# Fitting a minibinder to a ricin B lectin domain

A tyrosine sits on one strand of our target, a ricin B lectin domain-containing protein from *Streptomyces echinatus*, offering a binder both an aromatic ring to lean on and a backbone to hydrogen-bond with.

Target sequence: MHPASSHSLCLTEGRERNGRTDREIAVQHSCADAPLPRVYIEKLSGSIYRIQWHNPDPGKGLGRLAVDGSSTSPGALLAPRDCADSNSQKFRLEASGDGYRLRPLHSGLCVGFLPPVTDGAEAVQTDCTGSSSQAFTFTAG

Starting minibinder, 79 residues: SDYDDDDDDESAPASYRFSRETAERIAAYVREARARGLSPQEILDLVLDSNDGRIPVRLTAASSGRKAFHVEPRTAPAQ

Structure prediction before any mutation:
Amino acid sequence: MHPASSHSLCLTEGRERNGRTDREIAVQHSCADAPLPRVYIEKLSGSIYRIQWHNPDPGKGLGRLAVDGSSTSPGALLAPRDCADSNSQKFRLEASGDGYRLRPLHSGLCVGFLPPVTDGAEAVQTDCTGSSSQAFTFTAG
Amino acid sequence: SDYDDDDDDESAPASYRFSRETAERIAAYVREARARGLSPQEILDLVLDSNDGRIPVRLTAASSGRKAFHVEPRTAPAQ
């Protein structure tokens, strides 16, 4: 398996690679090795969506993908959080080439990955660049 | 067999996913929408509107040459 550019890496739960936090965050991993969480996309209005995040493990449960601490800074991690009425848990979706750009509503930035963008890379909000690492495909099933 | 640890995470795909029938129906929606020239965002919204505004998905970054939105119905389990 050569580049991780294709359909083999899924957004899932994991840990920050440098061990700077103990909590679960959003990372990418091989889809075959990432059966959880259950992810849902939920339409709110217009082009605004939530990404519901359900892990049935005890103590986790139902949450939403959110920007950590409601930060407006590039580099802030994405993580599952308890459901709240917060714009940091809402995303504007924009079609972009062969995918969707996800823009956290509170910051207007783009969801991408912290380099090196390989298996295990952390999802972050960052400046919108048009990079393929900031485009997402959705597989329903 | 006296422990009930972590046996619920790998075996529960169908009851909180689309049934095969529903996934096939949604796949047909997407094929028809694509044939009519709907944009990726229009296709997503069409599917969401037909499913009470919420659907299960996997998100894959850096999708090379693939459609922005697509449906993969689950196959029936063997036996």

That residue is the target's Tyr100. The binder's second helix lies against it, while two binder strands form backbone hydrogen bonds with the target. All structures and outcomes here are computed predictions, and none has been measured in the lab.

Each mutant is made from, and compared with, the parent sequence, meaning the best design so far. Mutations are always in the binder.

## Gln41Arg/Arg66His

Gln41, on the second helix, hydrogen-bonds to the backbone of target Leu93, and loop residue Arg66 grazes target Asp98. What do arginine and histidine do in their places?

Result: Predicted binding is about the same, and the parent sequence stays. Arg41 reaches the target's Gly46 backbone and Ser47 instead, perhaps trading one hydrogen bond for an equivalent one. His66 makes no lasting contact.

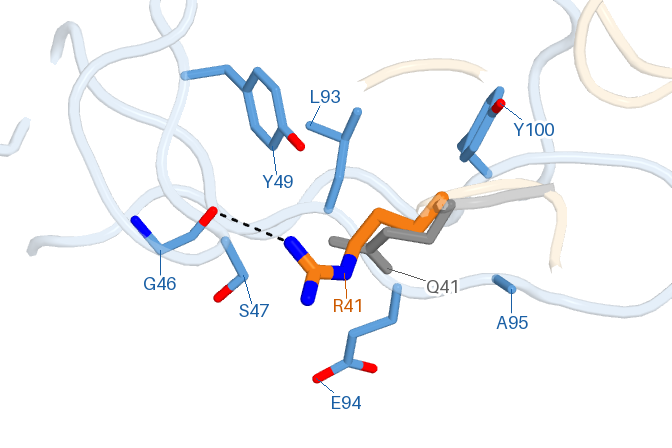
Gln41Arg near target Gly46, Ser47 and Leu93, with the old side chain gray, the new one orange and target residues blue. Only one of the repeated predictions is pictured each time, with dashes for its possible hydrogen bonds; a bond that most other predictions lack is treated as absent in the text.

## Ser63Thr/Ala68Leu

In the loop between the binder's strands, Ser63 brushes target Asp98 and Thr137, while Ala68 rests on target Gly99 and Tyr100. How do larger side chains fare?

Result: The mutant underperforms in silico. Leu68 adds contact with target Ala95, and Thr63 has no steady partner. These contacts do not explain the decline.

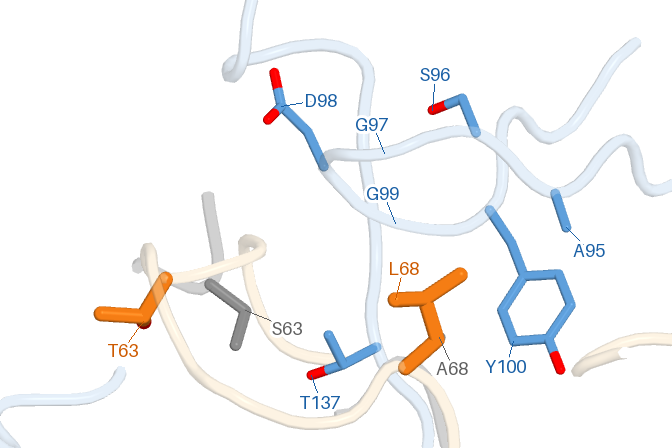
Ala68Leu and Ser63Thr beside target Ala95, Gly99, Tyr100 and Thr137.

## Tyr16Met/His70Gln

Loop residue Tyr16 lies against target Arg38. His70, on the second strand, hydrogen-bonds to target Thr139. Does replacing both rings with flexible side chains matter?

Result: The modelled interaction is essentially unchanged, so neither mutation is kept. Met16 still meets target Arg38. Gln70 loses the bond to target Thr139 but retains backbone bonds to target Phe138 and Ala140, which may matter more.

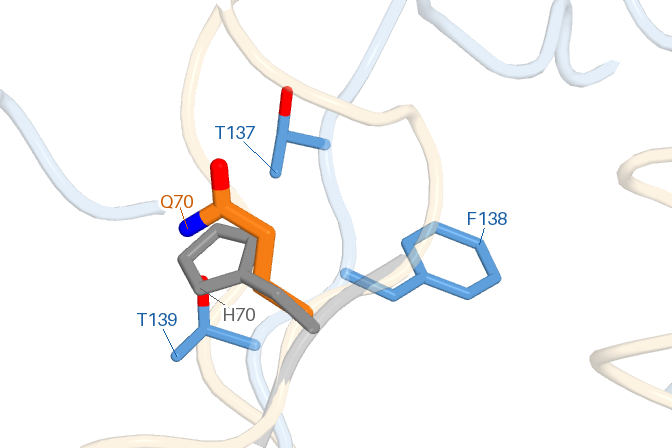
His70Gln alongside target Thr137, Phe138 and Thr139.

## Gln41Asp/Pro56Glu/Arg58Val

On the first strand, Pro56 touches target Tyr40, and Arg58 reaches target Cys10 and the Ala34 backbone. Gln41 bonds to target Leu93. What follows from making all three positions more negative?

Result: The combination is predicted to impair binding. Asp41 bonds to the backbone of target Ala95 and Glu56 forms a salt bridge with target Arg38, but Val58 keeps only its backbone pairing. Lost packing there and around target Ile41 may outweigh the gains.

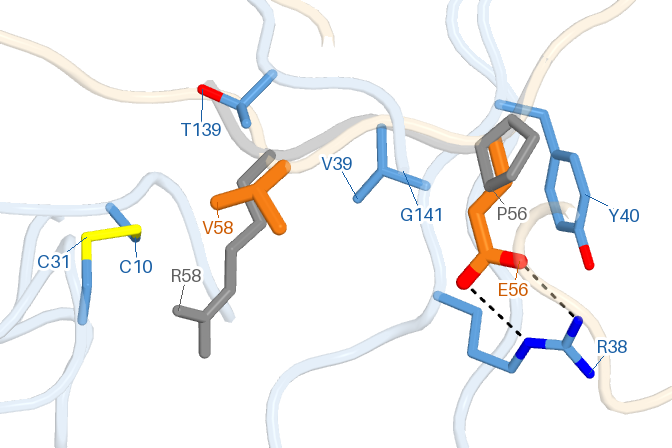
Arg58Val and Pro56Glu with target Cys10, Arg38 and Tyr40.

## Arg17Ser/Gln41Leu/Thr60Met

Loop residue Arg17 skims target Gly141, Gln41 bonds to target Leu93, and first-strand Thr60 sits against target Leu9. What if the first shrinks and the others turn hydrophobic?

Result: By the model, binding is about as likely as before, and the parent sequence stands. Leu41 contacts target Leu93, Glu94 and Tyr100, while Met60 reaches target Ser8 and Cys31. Losses elsewhere, including binder Leu44 against target Phe138, may offset this.

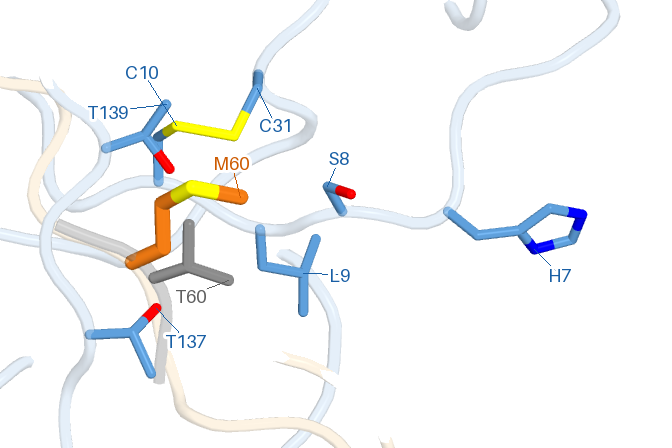
Thr60Met among target Ser8, Leu9 and Cys31.

## Leu59Phe/Ala68Gly

Leu59, on the first strand, nestles against target Leu11 and Phe138, and Ala68 meets target Gly99 and Tyr100. What comes of enlarging one and trimming the other?

Result: The modelled interaction gets weaker. Phe59 reaches further, to target Val39, Ile51 and Leu102, but Gly68 loses alanine's packing. A crowded ring or a looser loop could be responsible.

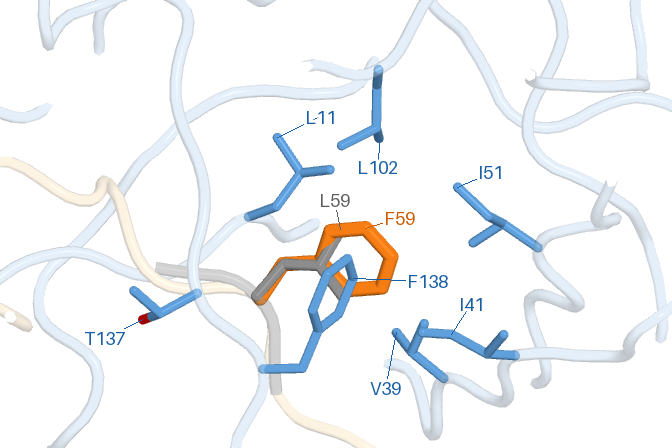
Leu59Phe amid target Leu11, Val39, Ile51, Leu102 and Phe138.

## Leu59Val/Phe69Met/Glu72Tyr

Phe69, on the second strand, spans target Tyr100, Phe138 and Ala140. Leu59 also touches that phenylalanine, and loop residue Glu72 lies on target Thr139. How does the interface respond when all three change?

Result: This mutant is less likely to bind, by the model. The binder shifts, Met69 only grazes the target, and Tyr72 keeps just a backbone bond, although Val59 adds target Phe136. Losing the ring at 69 is one plausible cause.

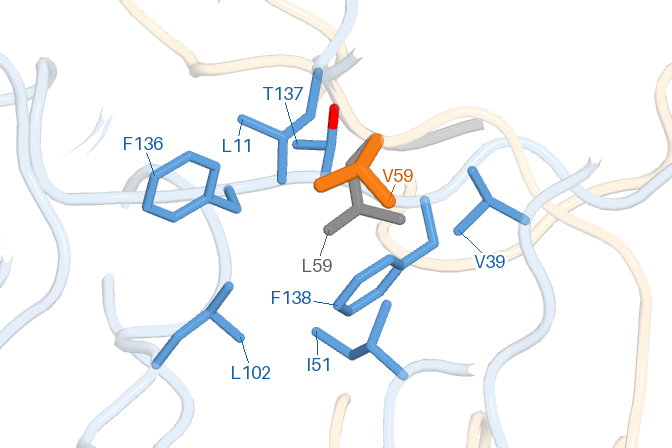
Leu59Val with target Leu11, Phe136 and Phe138.

## Arg54Gln/Lys67His/Ala68Tyr

First-strand Arg54 lies across target Tyr40 and Glu42 and hydrogen-bonds to target Gln52. Lys67 brushes target Asp98 and Thr137, and Ala68 sits on target Gly99 and Tyr100. What does this trio of mutations do?

Result: It underperforms in silico. Tyr68 spreads over the target's loop around Gly97, but Gln54 retains only target Glu42, and binder Phe69 leaves target Tyr100. Either loss could contribute.

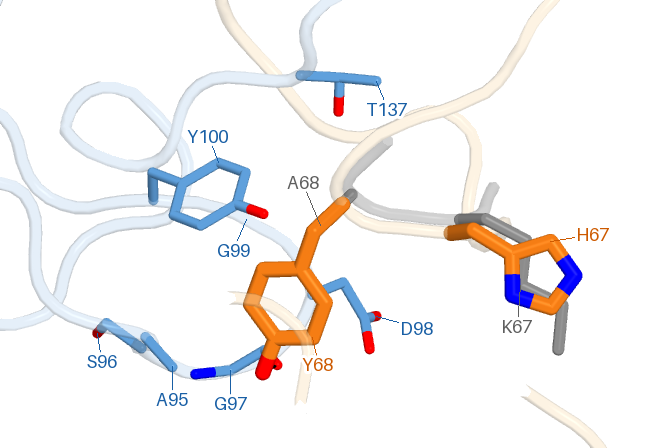
Ala68Tyr and Lys67His near target Gly97, Asp98, Tyr100 and Thr137.

## Gln41Phe/Val71Phe

Gln41 bonds to target Leu93, and second-strand Val71 touches target Ala140. What happens with an aromatic ring at each?

Result: The mutant ties with the parent sequence in silico and is not adopted. Phe41 covers target Leu93 through Ala95 and Tyr100, and Phe71 adds target Gly141. Binder Pro40 and Phe69 lose their packing against that tyrosine, so contact may simply be redistributed.

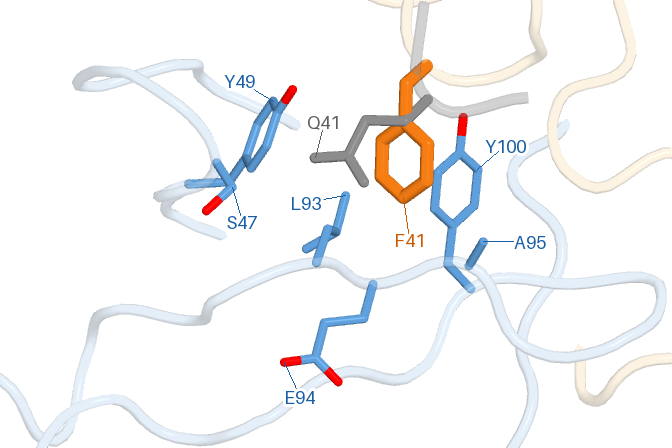
Gln41Phe beside target Leu93, Glu94, Ala95 and Tyr100.

## Leu48Phe/Ile55Thr

Leu48, on the second helix, meets target Ile41, Lys43 and Tyr49. First-strand Ile55 touches the same isoleucine. How do a ring and a small polar side chain suit this patch?

Result: The pair is predicted to impair binding severely. The model cannot place the binder reliably, leaving no new contacts to read. Altered shape and added polarity may both disturb this largely hydrophobic junction.

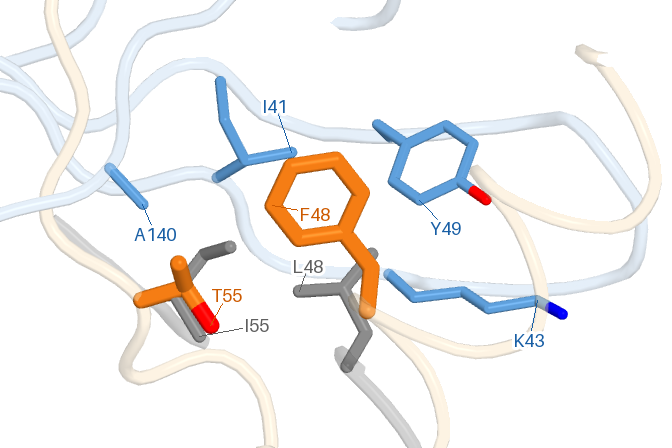
Leu48Phe and Ile55Thr with target Ile41, Lys43 and Tyr49.

## Phe69Leu/Val71Leu

Phe69 bridges target Tyr100, Phe138 and Ala140, and Val71 shares that alanine. Can leucine serve at both positions?

Result: The modelled interaction gets much weaker. Leu71 adds target Thr139, but Leu69 reaches only target Phe138, and binder Asp45 loses its salt bridge to target Lys43. As with methionine, the likely problem at 69 is that leucine cannot cover what the broad ring does.

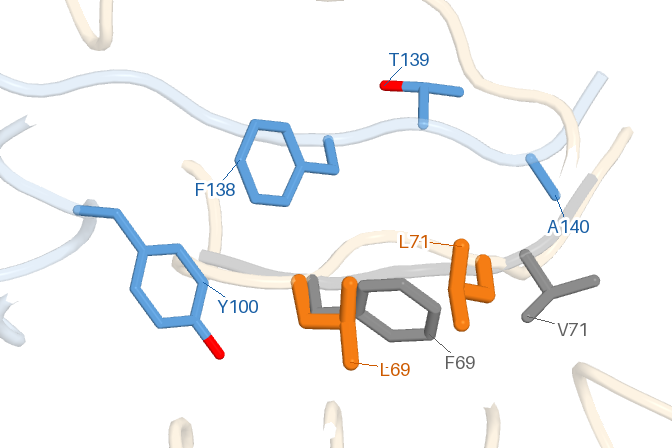
Phe69Leu and Val71Leu against target Tyr100, Phe138, Thr139 and Ala140.

## Gly53Glu/Pro56Ser/Phe69Val

Gly53, just before the first strand, pairs with the backbone of target Lys43. Pro56 rests on target Tyr40, and Phe69 on target Tyr100, Phe138 and Ala140. What is the effect of replacing them together?

Result: Binding becomes far less likely, by the model, and no dependable arrangement emerges. Removing Phe69 is again a suspect, though losing glycine's freedom or proline's rigidity could also unsettle the first strand.

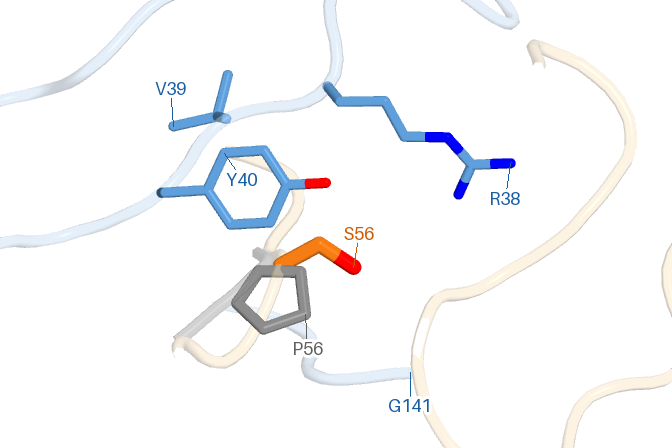
Pro56Ser near target Arg38, Val39, Tyr40 and Gly141.

## Ile26Met/Gln41Leu

Ile26, on the first helix, has no steady target contact, while Gln41 bonds to target Leu93. How does leucine at 41 fare alongside methionine at 26?

Result: The mutant outperforms in silico and becomes the parent sequence. Leu41 lies against target Leu93 and Tyr100, binder Arg17 and Pro56 gain hydrogen bonds to target Gly141, and Met26 stays off the interface. Hydrophobic packing may help, but Leu41 also appeared in a neutral mutant, so neither mutation can take sole credit.

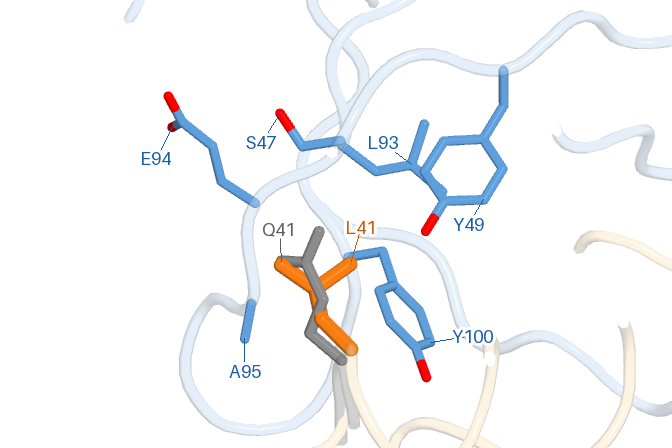
Gln41Leu among target Tyr49, Leu93 and Tyr100.

## Tyr16Phe/Arg54Pro/Lys67Ser

In the new parent sequence, Tyr16 touches target Arg38, Arg54 engages target Tyr40, Glu42 and Gln52, and Lys67 skims target Asp98 and Thr137. What does removing a hydroxyl and two positive charges do?

Result: These mutations are predicted to impair binding. Phe16 and Ser67 behave like their predecessors, but Pro54 keeps only target Glu42, and binder Gly53 loses its bond to target Lys43. Proline lacks arginine's reach and may also distort the strand.

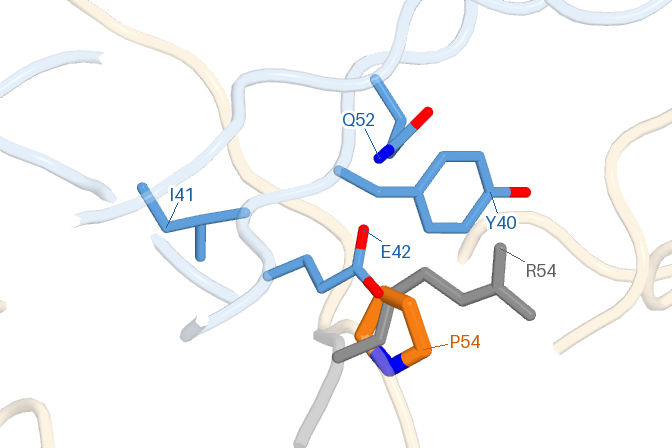
Arg54Pro beside target Tyr40, Glu42 and Gln52.

## Leu59Ile/Ser64Pro/Glu72Asn

Leu59 contacts target Leu11 and Phe138, loop residue Ser64 has no steady partner, and Glu72 pairs with the backbone of target Ala140. What do an isomer, a proline and a neutral amide bring?

Result: The modelled interaction gets stronger, and all three mutations join the parent sequence. Ile59 adds target Ile51 and Phe136, Asn72 adds target Gly141, and Pro64 brushes target Asp98. Isoleucine's preference for strands and proline's stiffening of the loop could both help, but their effects cannot be separated.

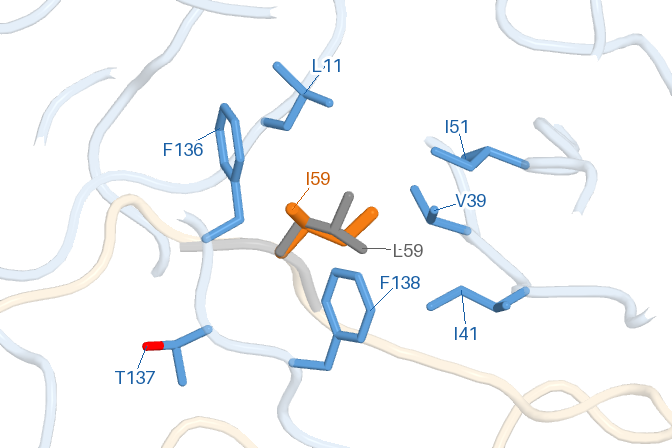
Leu59Ile amid target Leu11, Ile51, Phe136 and Phe138.

## Leu48Tyr/Pro64Lys/Val71Ile

Leu48 sits on target Ile41 and Tyr49. Pro64 lightly touches target Asp98, as Val71 does target Thr139 and Ala140. Is there room for larger residues?

Result: The mutant underperforms in silico by a wide margin. Tyr48 contacts target Glu42 and Lys43 instead, while Lys64 and Ile71 remain peripheral. The ring probably fits poorly in leucine's hydrophobic spot.

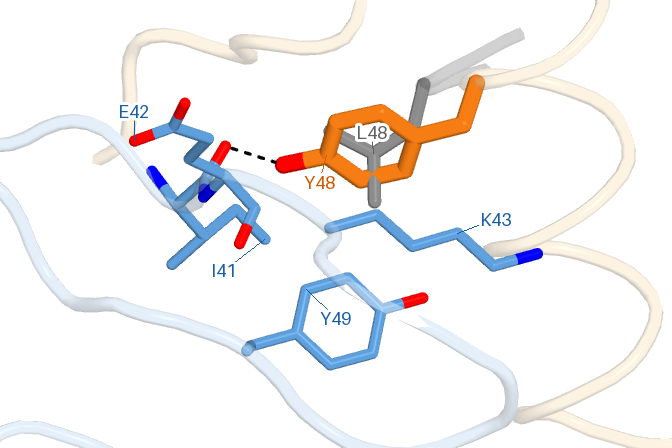
Leu48Tyr with target Ile41, Glu42, Lys43 and Tyr49.

## Tyr16Met/Asp45Tyr/Thr60Asn

Asp45, on the second helix, forms a salt bridge with target Lys43 and a hydrogen bond with target Tyr49. Tyr16 covers target Arg38 and Tyr40, and Thr60 lies along target Ser8 to Cys10. How do the replacements compare?

Result: The model finds binding less likely. Tyr45 still touches target Lys43 but loses both polar links, Met16 only grazes target Tyr40, and Asn60 trades its packing for a hydrogen bond to target Thr139. Any of these could account for the drop.

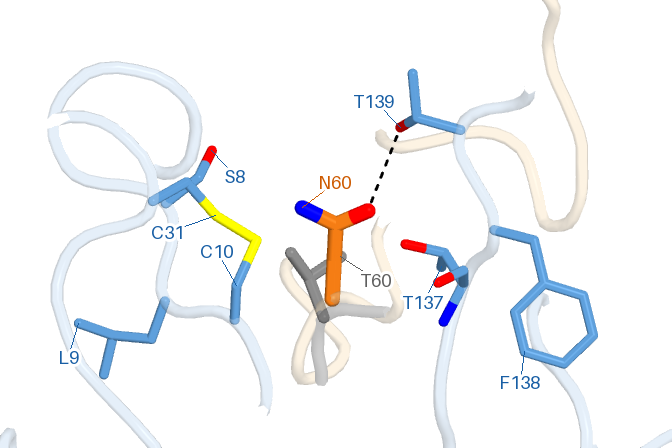
Thr60Asn near target Ser8, Leu9, Cys10 and Thr139.

## Leu44Gly/Leu48Ile

Leu44 meets target Tyr49, Tyr100 and Phe138. One helical turn along, Leu48 meets target Ile41 and Tyr49. What happens with glycine and isoleucine there?

Result: The change is predicted to impair binding sharply, and the binder's position becomes uncertain. Glycine removes a hydrophobic side chain, and both replacements favor helices less than leucine does, so packing and helix stability may suffer together.

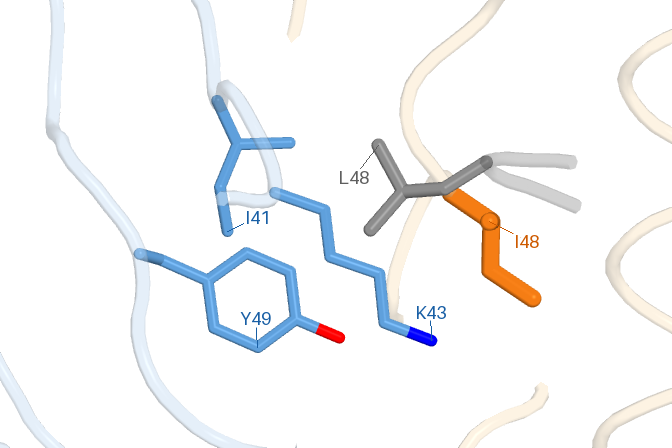
Leu48Ile beside target Ile41, Lys43 and Tyr49.

## Ile26Met/Gln41Leu/Leu59Ile/Ser64Pro/Glu72Asn together

The best design carries these five mutations and far outperforms the starting sequence in silico, with a confidently predicted interface.

Final sequence: SDYDDDDDDESAPASYRFSRETAERMAAYVREARARGLSPLEILDLVLDSNDGRIPVRITAASPGRKAFHVNPRTAPAQ

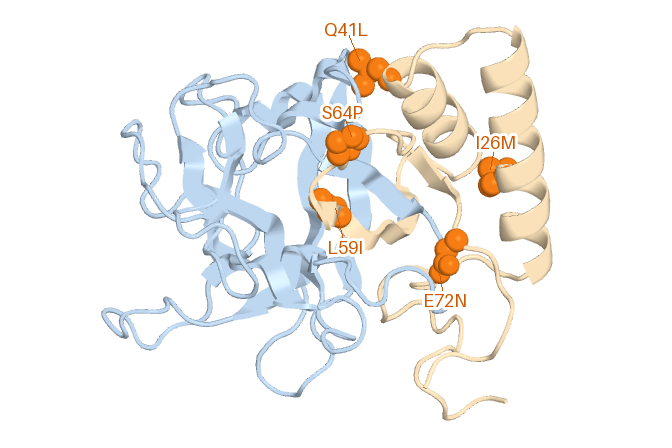
The final complex, with the target pale blue, the binder pale orange and side chains that differ from the start as orange spheres.

## What this target wants from a binder

Every mutant combines mutations, so preferences at single positions are inferences. The predictions favor a framework of backbone hydrogen bonds: the binder's first strand pairs with target Leu11, Val39, Ile41, Thr137 and Thr139, and its second with target Phe138 and Ala140.

On that framework, they favor hydrophobic side chains of the right shape. Binder Leu44 and Leu48 cover the target's Ile41, Tyr49, Tyr100 and Phe138, flanked by leucine at the more tolerant position 41. Binder Ile59 fits among target Leu11, Ile51, Phe136 and Phe138, and binder Phe69 spans target Tyr100, Phe138 and Ala140. The favored polar contacts join binder Asp45 to target Lys43 and Tyr49, and binder Arg54 to target Gln52.

The predictions argue against replacing Leu48 or Phe69, even with other hydrophobic residues, against shortening Arg54, and against making Ala68 larger or smaller. Bulk alone is a poor guide, since several larger side chains touch more of the target in mutants whose predicted binding is no better.